# Interface substitutions in a nanobody against an AraC effector-binding domain-containing protein

The target was an AraC effector-binding domain-containing protein from Bacillales, possibly a single domain of it.

Target sequence: MVIKEIPEVEVAYVRHVGSYLDTRSAWDKLSNWMREQGLAARELSFIGVSLDDGNEVEEYACRYDACVTLPPGFTKQEHKDISYGTLPGGRFAVYSYYDTIPNFVLAYETMFRLWLPSSGYEADDRPCLELCLNDPKQDKEGKCRVDLHIPIRNRA

Starting nanobody, numbered sequentially along the chain: QVQLQESGGGLVQPGGSLRLSCAASGFNFEHYSMYWVRQAPEKGLEWVSTISADGSKTYYKDSVKGRFTVSRDNAKNTLYLQMNSLKPEDAAQYYCARLPRGMRAYLSDNYRGQGTQVTVSS

In silico complex, binder last:
């Protein structure tokens, strides 16, 4: 568990609406767009953003943004599949996860139910950031490597 | 109010079988992917299996593939886990769960049931 200050970052993204288990189409559209733009994946960061609280929003309506960071000076052009935005920066608690994709929900439980209550921090009103560090299809065990960023602030 | 109630646990010998059930109420069960997780004494929660909302996709932890089968009956709001060829390492408290992901998903404690115990004796 590591505390980091992260700057805000500009991204291109594709929005998925529905089960967070079915985000592959959004990532595929983003990858195709990157190829069209000549963007090198090794120089950019891939960030998943789960935007809705699943206790309040039914699964079919949940929003997930598949994001890639933009290089400095990138010229944003309109594209049918791509939106542009800014991910808020600030202080995060970072949990390093390496396991199967379906098991990733337990990383959220670890952070919010086990760590956060005794940490001296509280959750901030900014999105969680899922920094994707590998392609699971290239992993020997099919596992994903994700740094889960939970937004935090000092208790008032 | 979301309620989940697991049942079907018990004591079996190695190689035996059990069928776990989970009765769901207080939410639109058919609109949610569902999870089986387990917890052995002095260990953290361990993911076992996931099934999509309409039942069309299933996922398993490698150590249970080929032995466990997750299923659901959306008309009865019930989730199942058929466990065959049980091993001592499968002994645990088993929970069915609705495990949403997101900003504040786990600030409530009503996302899983009380669990059902599976014991495998040699």
């Amino acid at each position: 568990m590591v505390i980091k200050e992260i700057p805000e970052v500009e991204v291109a993204y594709v929005r998925h609406v529905g089960s967070y288990l079915d985000t592959r189409s959004a990532w595929d559209k983003l990858s195709n767009w990157m190829r069209e733009q000549g963007l090198a994946a090794r120089e950019l960061s891939f960030i998943g953003v789960s935007l809705d609280d699943g206790n309040e929003v039914e699964e079919y309506a949940c929003r997930y943004d598949a994001c890639v960071t933009l290089p400095p000076g990138f010229t944003k052009q309109e594209h049918k599949d791509i939106s542009y935005g800014t991910l808020p920066g600030g202080r995060f608690a970072v949990y390093s996860y390496y396991d199967t994709i379906p098991n990733f929900v337990l990383a959220y439980e670890t952070m919010f139910r086990l760590w956060l209550p005794s940490s001296g921090y509280e959750a901030d009103d900014r999105p969680c950031l899922e920094l994707c560090l590998n392609d699971p299809k290239q992993d020997k065990e099919g596992k994903c490597r994700v740094d889960l960023h939970i937004p935090i602030r000092n208790r008032a | 109010q979301v309620q989940l109630q697991e049942s079907g646990g018990g004591l079996v010998q190695p190689g035996g079988s059990l069928r776990l059930s989970c009765a769901a109420s207080g939410f639109n069960f058919e609109h949610y992917s569902m999870y089986w997780v387990r917890q052995a004494p002095e260990k953290g929660l361990e993911w076992v299996s996931t099934i999509s909302a309409d039942g069309s996709k299933t996922y398993y932890k490698d150590s249970v593939k080929g032995r466990f089968t997750v299923s659901r009956d959306n008309a009865k709001n019930t989730l199942y886990l058929q466990m065959n060829s049980l091993k001592p390492e499968d002994a645990a408290q088993y929970y069915c769960a609705r495990l949403p992901r997101g900003m504040r998903a786990y600030l409530s404690d009503n996302y899983r049931g009380q669990g059902t115990q599976v014991t495998v004796s040699s």

All structures and changes in binding were computed, not measured.

## CDR1 and CDR3 contacts

With Ser33Arg + Ser108Ile, the predicted affinity of the binder for the target fell sharply. Ser33 in CDR1 had hydrogen-bonded to target Glu59 through both backbone and side chain, while the backbone of Ser108 in CDR3 had bonded to target Arg113. The candidate could not be placed reliably on the target. Arginine may have been too bulky for the serine's site despite its complementary charge, but neither substitution was tested alone.

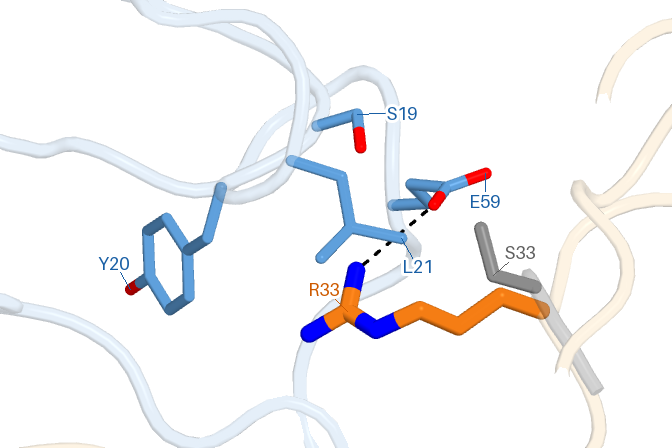
Ser33Arg near target Tyr20, Leu21 and Glu59, with the old side chain in gray, the new one in orange and target residues in blue. Throughout, dashed lines are the polar contacts of just the one model drawn; a bond that most other predictions lack is treated as absent in the text.

Model output for Ser33Asn + Tyr106Gly indicated impaired binding, and the candidate's pose was uncertain. The pair removed both the hydroxyl that bonded to target Glu59 and the ring that rested against target Phe112 and Arg113. Either loss, or the added flexibility of glycine, could have been responsible.

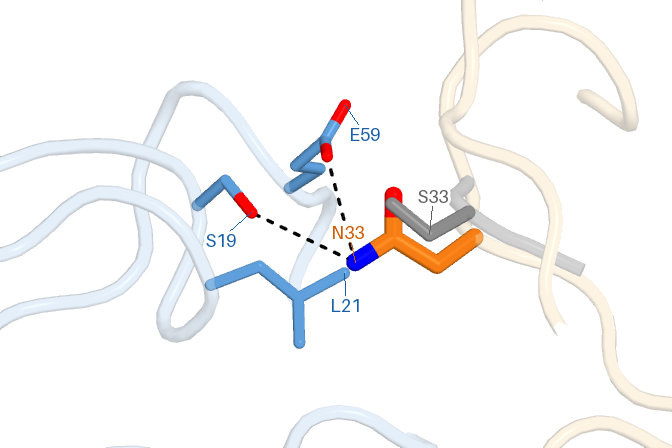
Ser33Asn beside target Ser19, Leu21 and Glu59.

Arg101Pro appeared highly detrimental to predicted binding. In the starting design, Arg101 lay against target Tyr20, Phe104 and Tyr108, hydrogen-bonded to target Ser50 and formed a salt bridge with target Glu130. Arginine suits such a site because its long stem can lie along aromatic rings while its charged tip reaches polar partners. Proline has neither the reach nor the charge, and no dependable pose emerged.

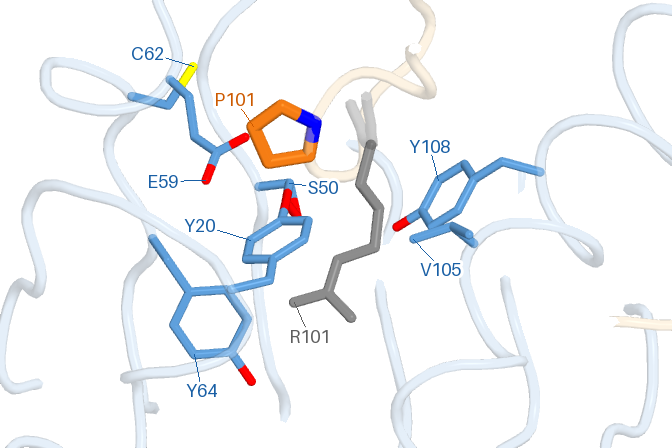
Arg101Pro among target Tyr20, Ser50, Cys62 and Tyr108.

Against the running best, still the starting design, Tyr35Ile was predicted to leave binding about unchanged. Tyr35 had touched target Val105, whereas isoleucine made no persistent contact. Binder Tyr59 and Arg101 lost some packing, but Leu99 gained contact with target Leu21 and Pro100 with target Val105, which may have compensated. The substitution was not kept.

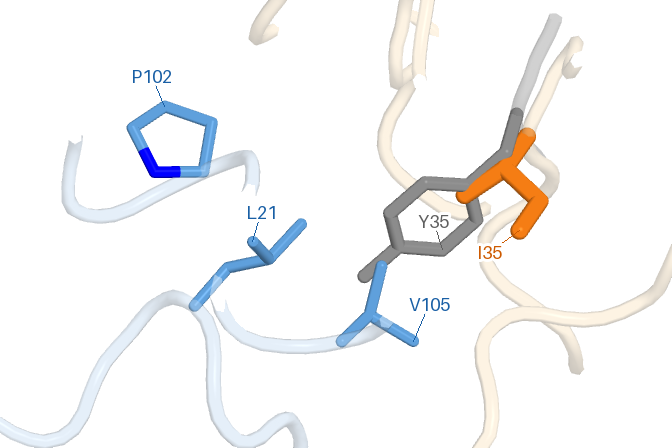
Tyr35Ile near target Leu21, Pro102 and Val105.

## The centre of CDR3

The Gly102Glu + Leu107Val candidate and the running best were predicted to bind about equally. Gly102 had only grazed the target, while glutamate lay against target Asp52 and Asp53, where repulsion from Asp53 may have offset the added contact. Neither leucine nor valine at binder position 107 engaged the target steadily. The starting design was retained.

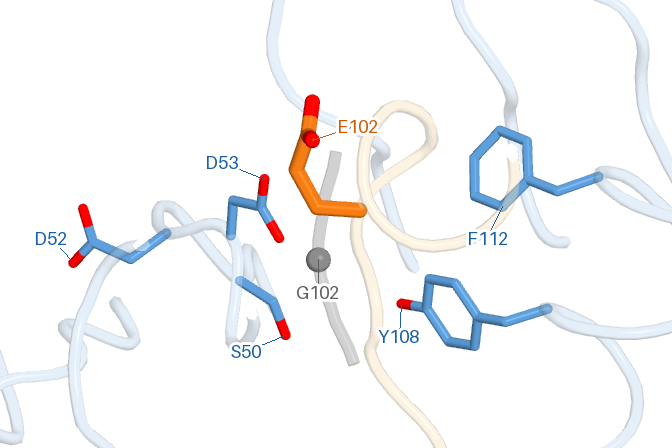
Gly102Glu beside target Asp52, Asp53, Tyr108 and Phe112.

When Pro100Leu was introduced into the running best, predicted binding improved. Leucine sat against target Gly54 as proline had, but new contacts arose elsewhere, between binder Leu99 and target Leu21 and between binder Leu107 and target Phe112. Removing proline's backbone constraint may have let the loop settle more closely, with a side chain that still fitted the site. This candidate became the running best.

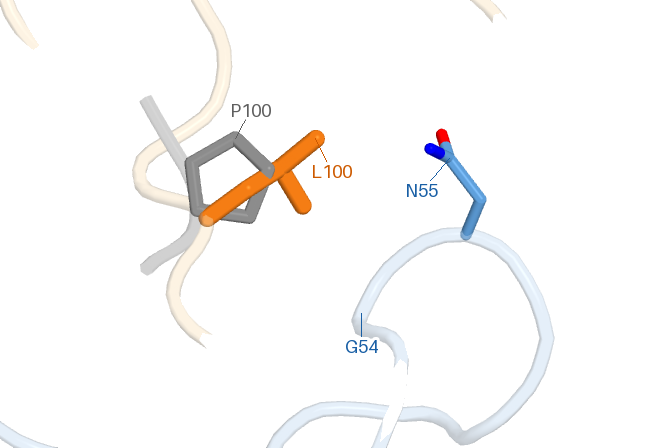
Pro100Leu next to target Gly54 and Asn55.

With Leu99Val + Ser108Gln, computed affinity stayed about where it was, and the pair was not carried forward. Leu99 had packed against target Leu21 and Val105, whereas the shorter valine only brushed target Glu59 and Val105. Binder position 108 remained marginal as either serine or glutamine. A somewhat smaller hydrophobic residue at position 99 therefore seemed tolerable, at least in this pairing.

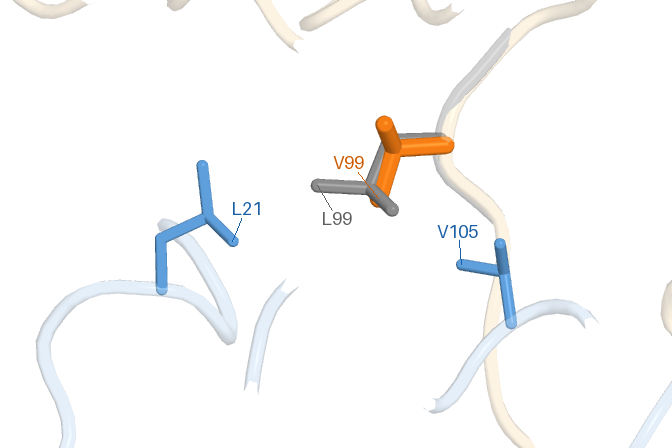
Leu99Val near target Leu21 and Val105.

Modelling Arg101Pro again, now in the Leu100 background, gave impaired binding. Proline contacted only target Cys62, giving up arginine's salt bridge to target Glu130 and its packing against target Tyr20, Ser50, Phe104 and Tyr108. A loss in both backgrounds supported the inference that this site favors a long, positively charged side chain.

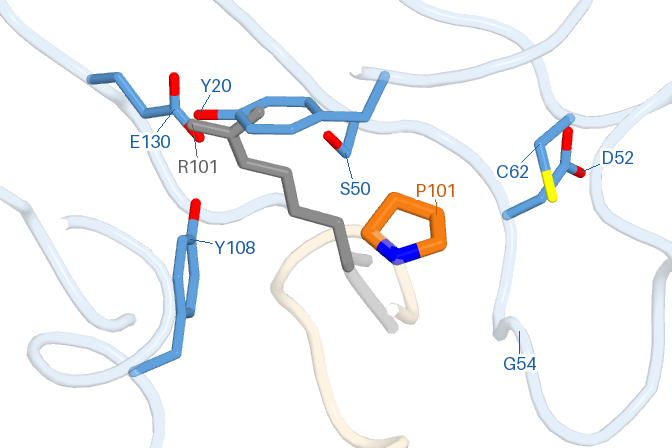
Arg101Pro with target Tyr20, Ser50, Cys62, Tyr108 and Glu130.

## CDR2 and CDR3 around target Leu21

Tyr59Phe appeared detrimental to binding in the prediction. This CDR2 tyrosine had rested on target Leu21 and Pro102, and phenylalanine kept only the Pro102 contact. Binder Thr50 and Leu99 also lost touch with target Leu21. No hydrogen bond was seen for the tyrosine hydroxyl, so it may instead have helped to seat the ring on this patch.

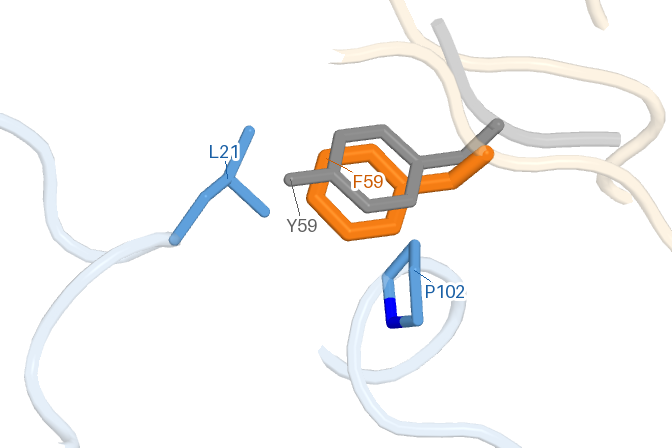
Tyr59Phe beside target Leu21 and Pro102.

Against the running best, Leu99Ala + Arg104Lys was predicted to yield a poorer binder. Alanine no longer reached target Leu21 and Val105. Arg104 had hydrogen-bonded to the backbone of target Asp124, although close to the like charge of target Arg153, and lysine made only glancing contacts. Lost hydrophobic packing and the lost hydrogen bond were both plausible causes and could not be separated.

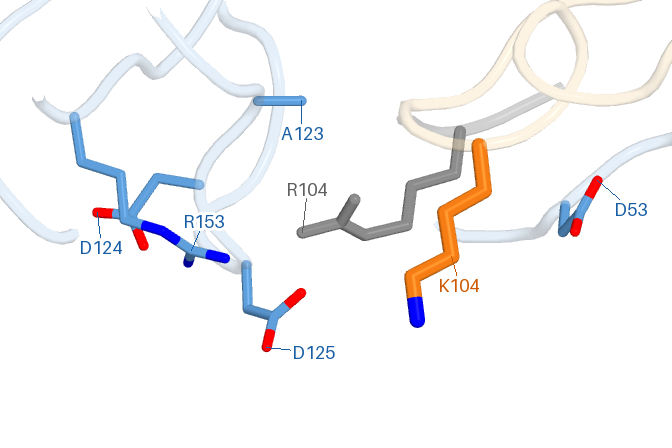
Arg104Lys near target Asp53, Asp124, Asp125 and Arg153.

Compared with the running best, the Leu100Ile candidate was expected to bind far more weakly. Both isomers lay against target Gly54, so the local contact did not explain the difference. Elsewhere, binder Met103 and Ala105 gained contacts, but Thr50, Tyr59 and Leu99 all parted from target Leu21. Isoleucine branches next to the backbone and, like proline, may have restricted the loop in a way that leucine did not. Leu100 was retained.

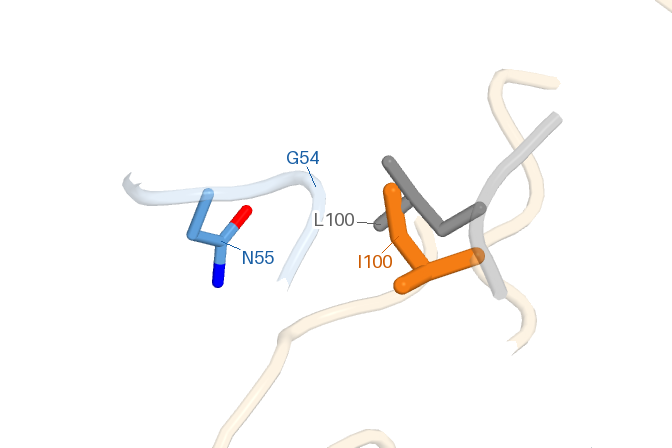
Leu100Ile next to target Gly54 and Asn55.

## The flanks of CDR3 and the CDR1 edge

When Met103Trp + Leu107Arg was introduced, modelled binding improved. Met103 had only skimmed the surface, whereas tryptophan packed against target Leu51, Arg126, Pro127 and Cys128. Arg107 gave up leucine's contact with target Phe112 and lightly touched target Asp53. The broad indole ring may have filled the surface better, and a positive charge may have suited the acidic neighbor, but their shares were not isolated. Both substitutions joined Leu100 in the running best.

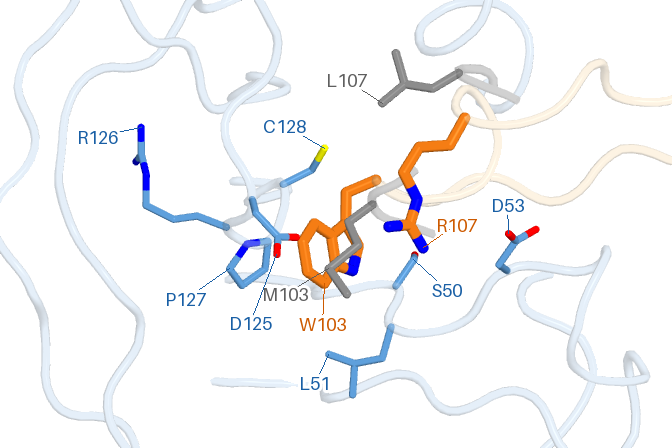
Met103Trp + Leu107Arg with target Leu51, Asp53, Arg126, Pro127 and Cys128.

With Leu99Asp, predicted affinity dropped steeply. Leucine had packed against target Val105, while aspartate made only faint contact with target Leu21, Glu59 and Val105. Placing a carboxylate among hydrophobic residues and near another acid was probably costly. A new salt bridge between binder Arg112 and target Glu109 did not make up the loss.

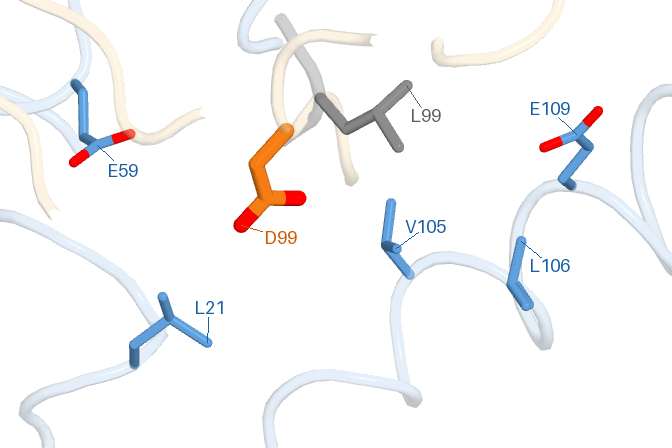
Leu99Asp among target Leu21, Glu59, Val105, Leu106 and Glu109.

Model output for His31Arg + Ser33Lys showed severely impaired binding. Arg31 and Lys33 formed salt bridges with target Glu58 and Glu59, respectively, in place of the hydrogen bonds made by histidine and serine. However, binder Asn28 and Tyr32 lost their contacts with target Glu58, and Tyr32 also lost its bond to the backbone of target Gly54. The longer side chains may have displaced CDR1, suggesting that a close fit mattered more here than opposite charge.

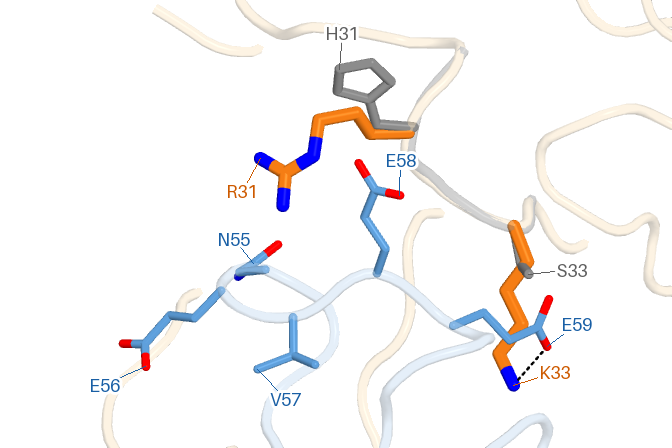
His31Arg + Ser33Lys near target Asn55, Glu58 and Glu59, with the old binder overlaid on the new pose.

Tyr111Asn appeared harmful to computed binding. In the running best, Tyr111 leaned against target Asn55, and the smaller asparagine found no lasting partner. Other contacts shifted in both directions, with binder Trp103 exchanging target Arg126 for Phe112, so the missing ring was only a tentative explanation. Tyr111 was kept.

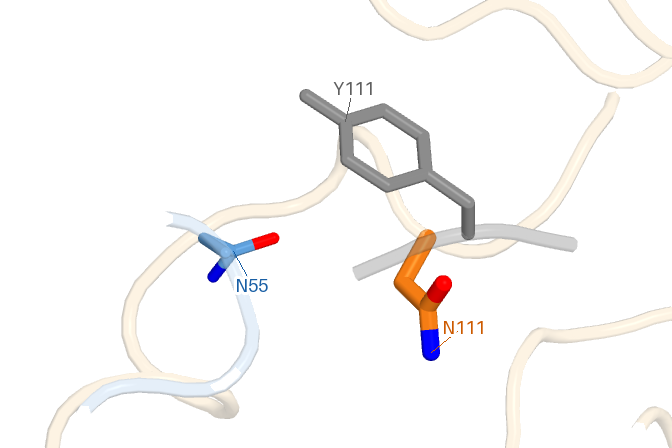
Tyr111Asn beside target Asn55.

## CDR3 along target Asp53 to Asn55

Against the running best, Gly102Ala + Tyr106Arg was predicted to make a better binder. Ala102, like glycine, touched the target only lightly, and Arg106 made no steady contact where tyrosine had rested on target Phe112 and Ala123. The direct contacts thus did not account for the gain. The binder may have reseated, since Trp47, Leu99 and Leu100 gained contacts with target Thr100, Leu106 and Asn55, respectively, while binder Tyr32 and Arg98 lost hydrogen bonds. The pair was carried forward.

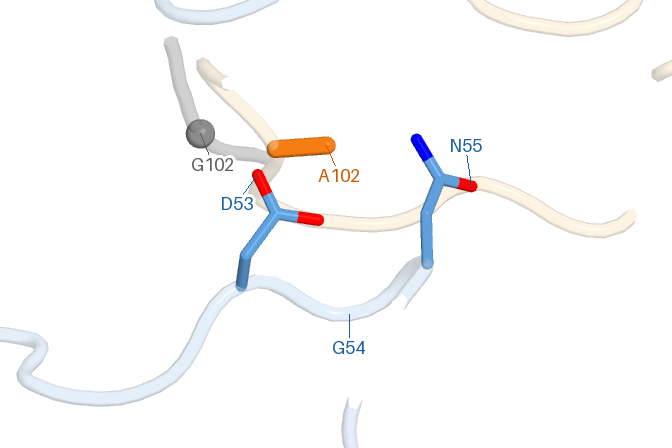
Gly102Ala near target Asp53, Gly54 and Asn55, with the old binder overlaid on the new pose.

Set beside this new running best, the Leu99Ile + Arg101Tyr candidate was predicted to bind much more weakly, and its position on the target could not be established. Leu99 had contacted target Val105 and Leu106, and Arg101 had occupied its aromatic site while pairing with target Glu130. Tyrosine cannot form that salt bridge, an explanation consistent with the proline results, although isoleucine may also have contributed.

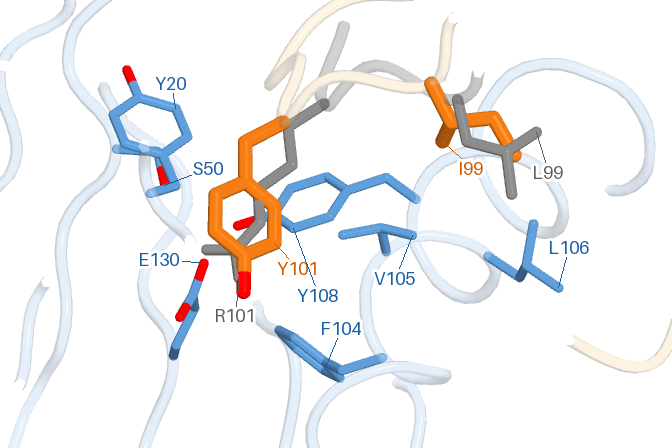
Leu99Ile + Arg101Tyr with target Tyr20, Phe104, Val105, Leu106, Tyr108 and Glu130.

When Ala102Asp + Arg107Leu was introduced into the running best, predicted binding declined greatly. Asp102 hydrogen-bonded to target Asn55 but sat near the like charge of target Asp53, with which binder Trp103 lost contact. Leu107 packed against target Arg113, whereas arginine had made a backbone hydrogen bond to it and touched target Asn55. Repulsion may have contributed, but glutamate at binder position 102 had been tolerated earlier, so side-chain length, the altered loop or the loss of Arg107 probably mattered too.

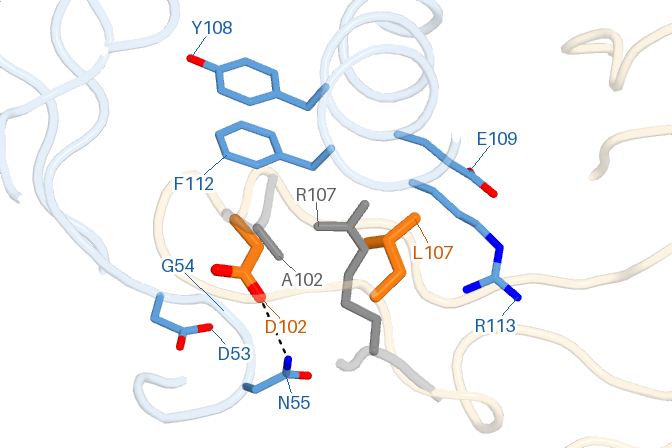
Ala102Asp + Arg107Leu with target Asp53, Asn55, Phe112 and Arg113.

## The whole interface

The best design overall carried Pro100Leu + Gly102Ala + Met103Trp + Tyr106Arg + Leu107Arg. It was predicted to bind far better than the starting design, and its interface was modelled with confidence.

Final sequence: QVQLQESGGGLVQPGGSLRLSCAASGFNFEHYSMYWVRQAPEKGLEWVSTISADGSKTYYKDSVKGRFTVSRDNAKNTLYLQMNSLKPEDAAQYYCARLLRAWRARRSDNYRGQGTQVTVSS

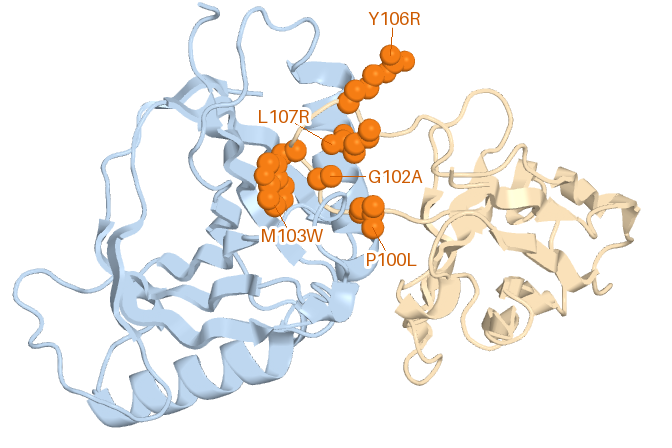
The final complex, with the target in pale blue, the binder in pale orange and the side chains that differ from the start as orange spheres.

The predictions favored a binder anchored by CDR3, with arginine at position 101 lying among target Tyr20, Phe104 and Tyr108 and reaching target Glu130. They preferred leucine to proline or isoleucine at position 100, and a hydrophobic residue at position 99 facing target Val105. Trp103 with Arg107, and Ala102 with Arg106, were supported only as pairs. In the final model, Trp103 spread across target Ser50 to Asp53, Tyr108 and Phe112, while binder Arg104 and Asp109 formed salt bridges with target Glu56 and Arg113, respectively.

Outside CDR3, the predictions favored compact hydrogen-bonding residues in CDR1, with Asn28, His31 and Ser33 facing target Glu58 and Glu59. Binder Tyr35, Trp47 and Tyr59 covered the patch around target Pro102, where position 59 preferred tyrosine to phenylalanine and position 35 tolerated isoleucine. The predictions argued against replacing Arg101, placing an acid at position 99 or isoleucine at position 100, and trimming Tyr111 to asparagine. On the evidence of paired substitutions, they also disfavored Asp102 with Leu107 and larger side chains at position 33, even those whose charge complemented the target.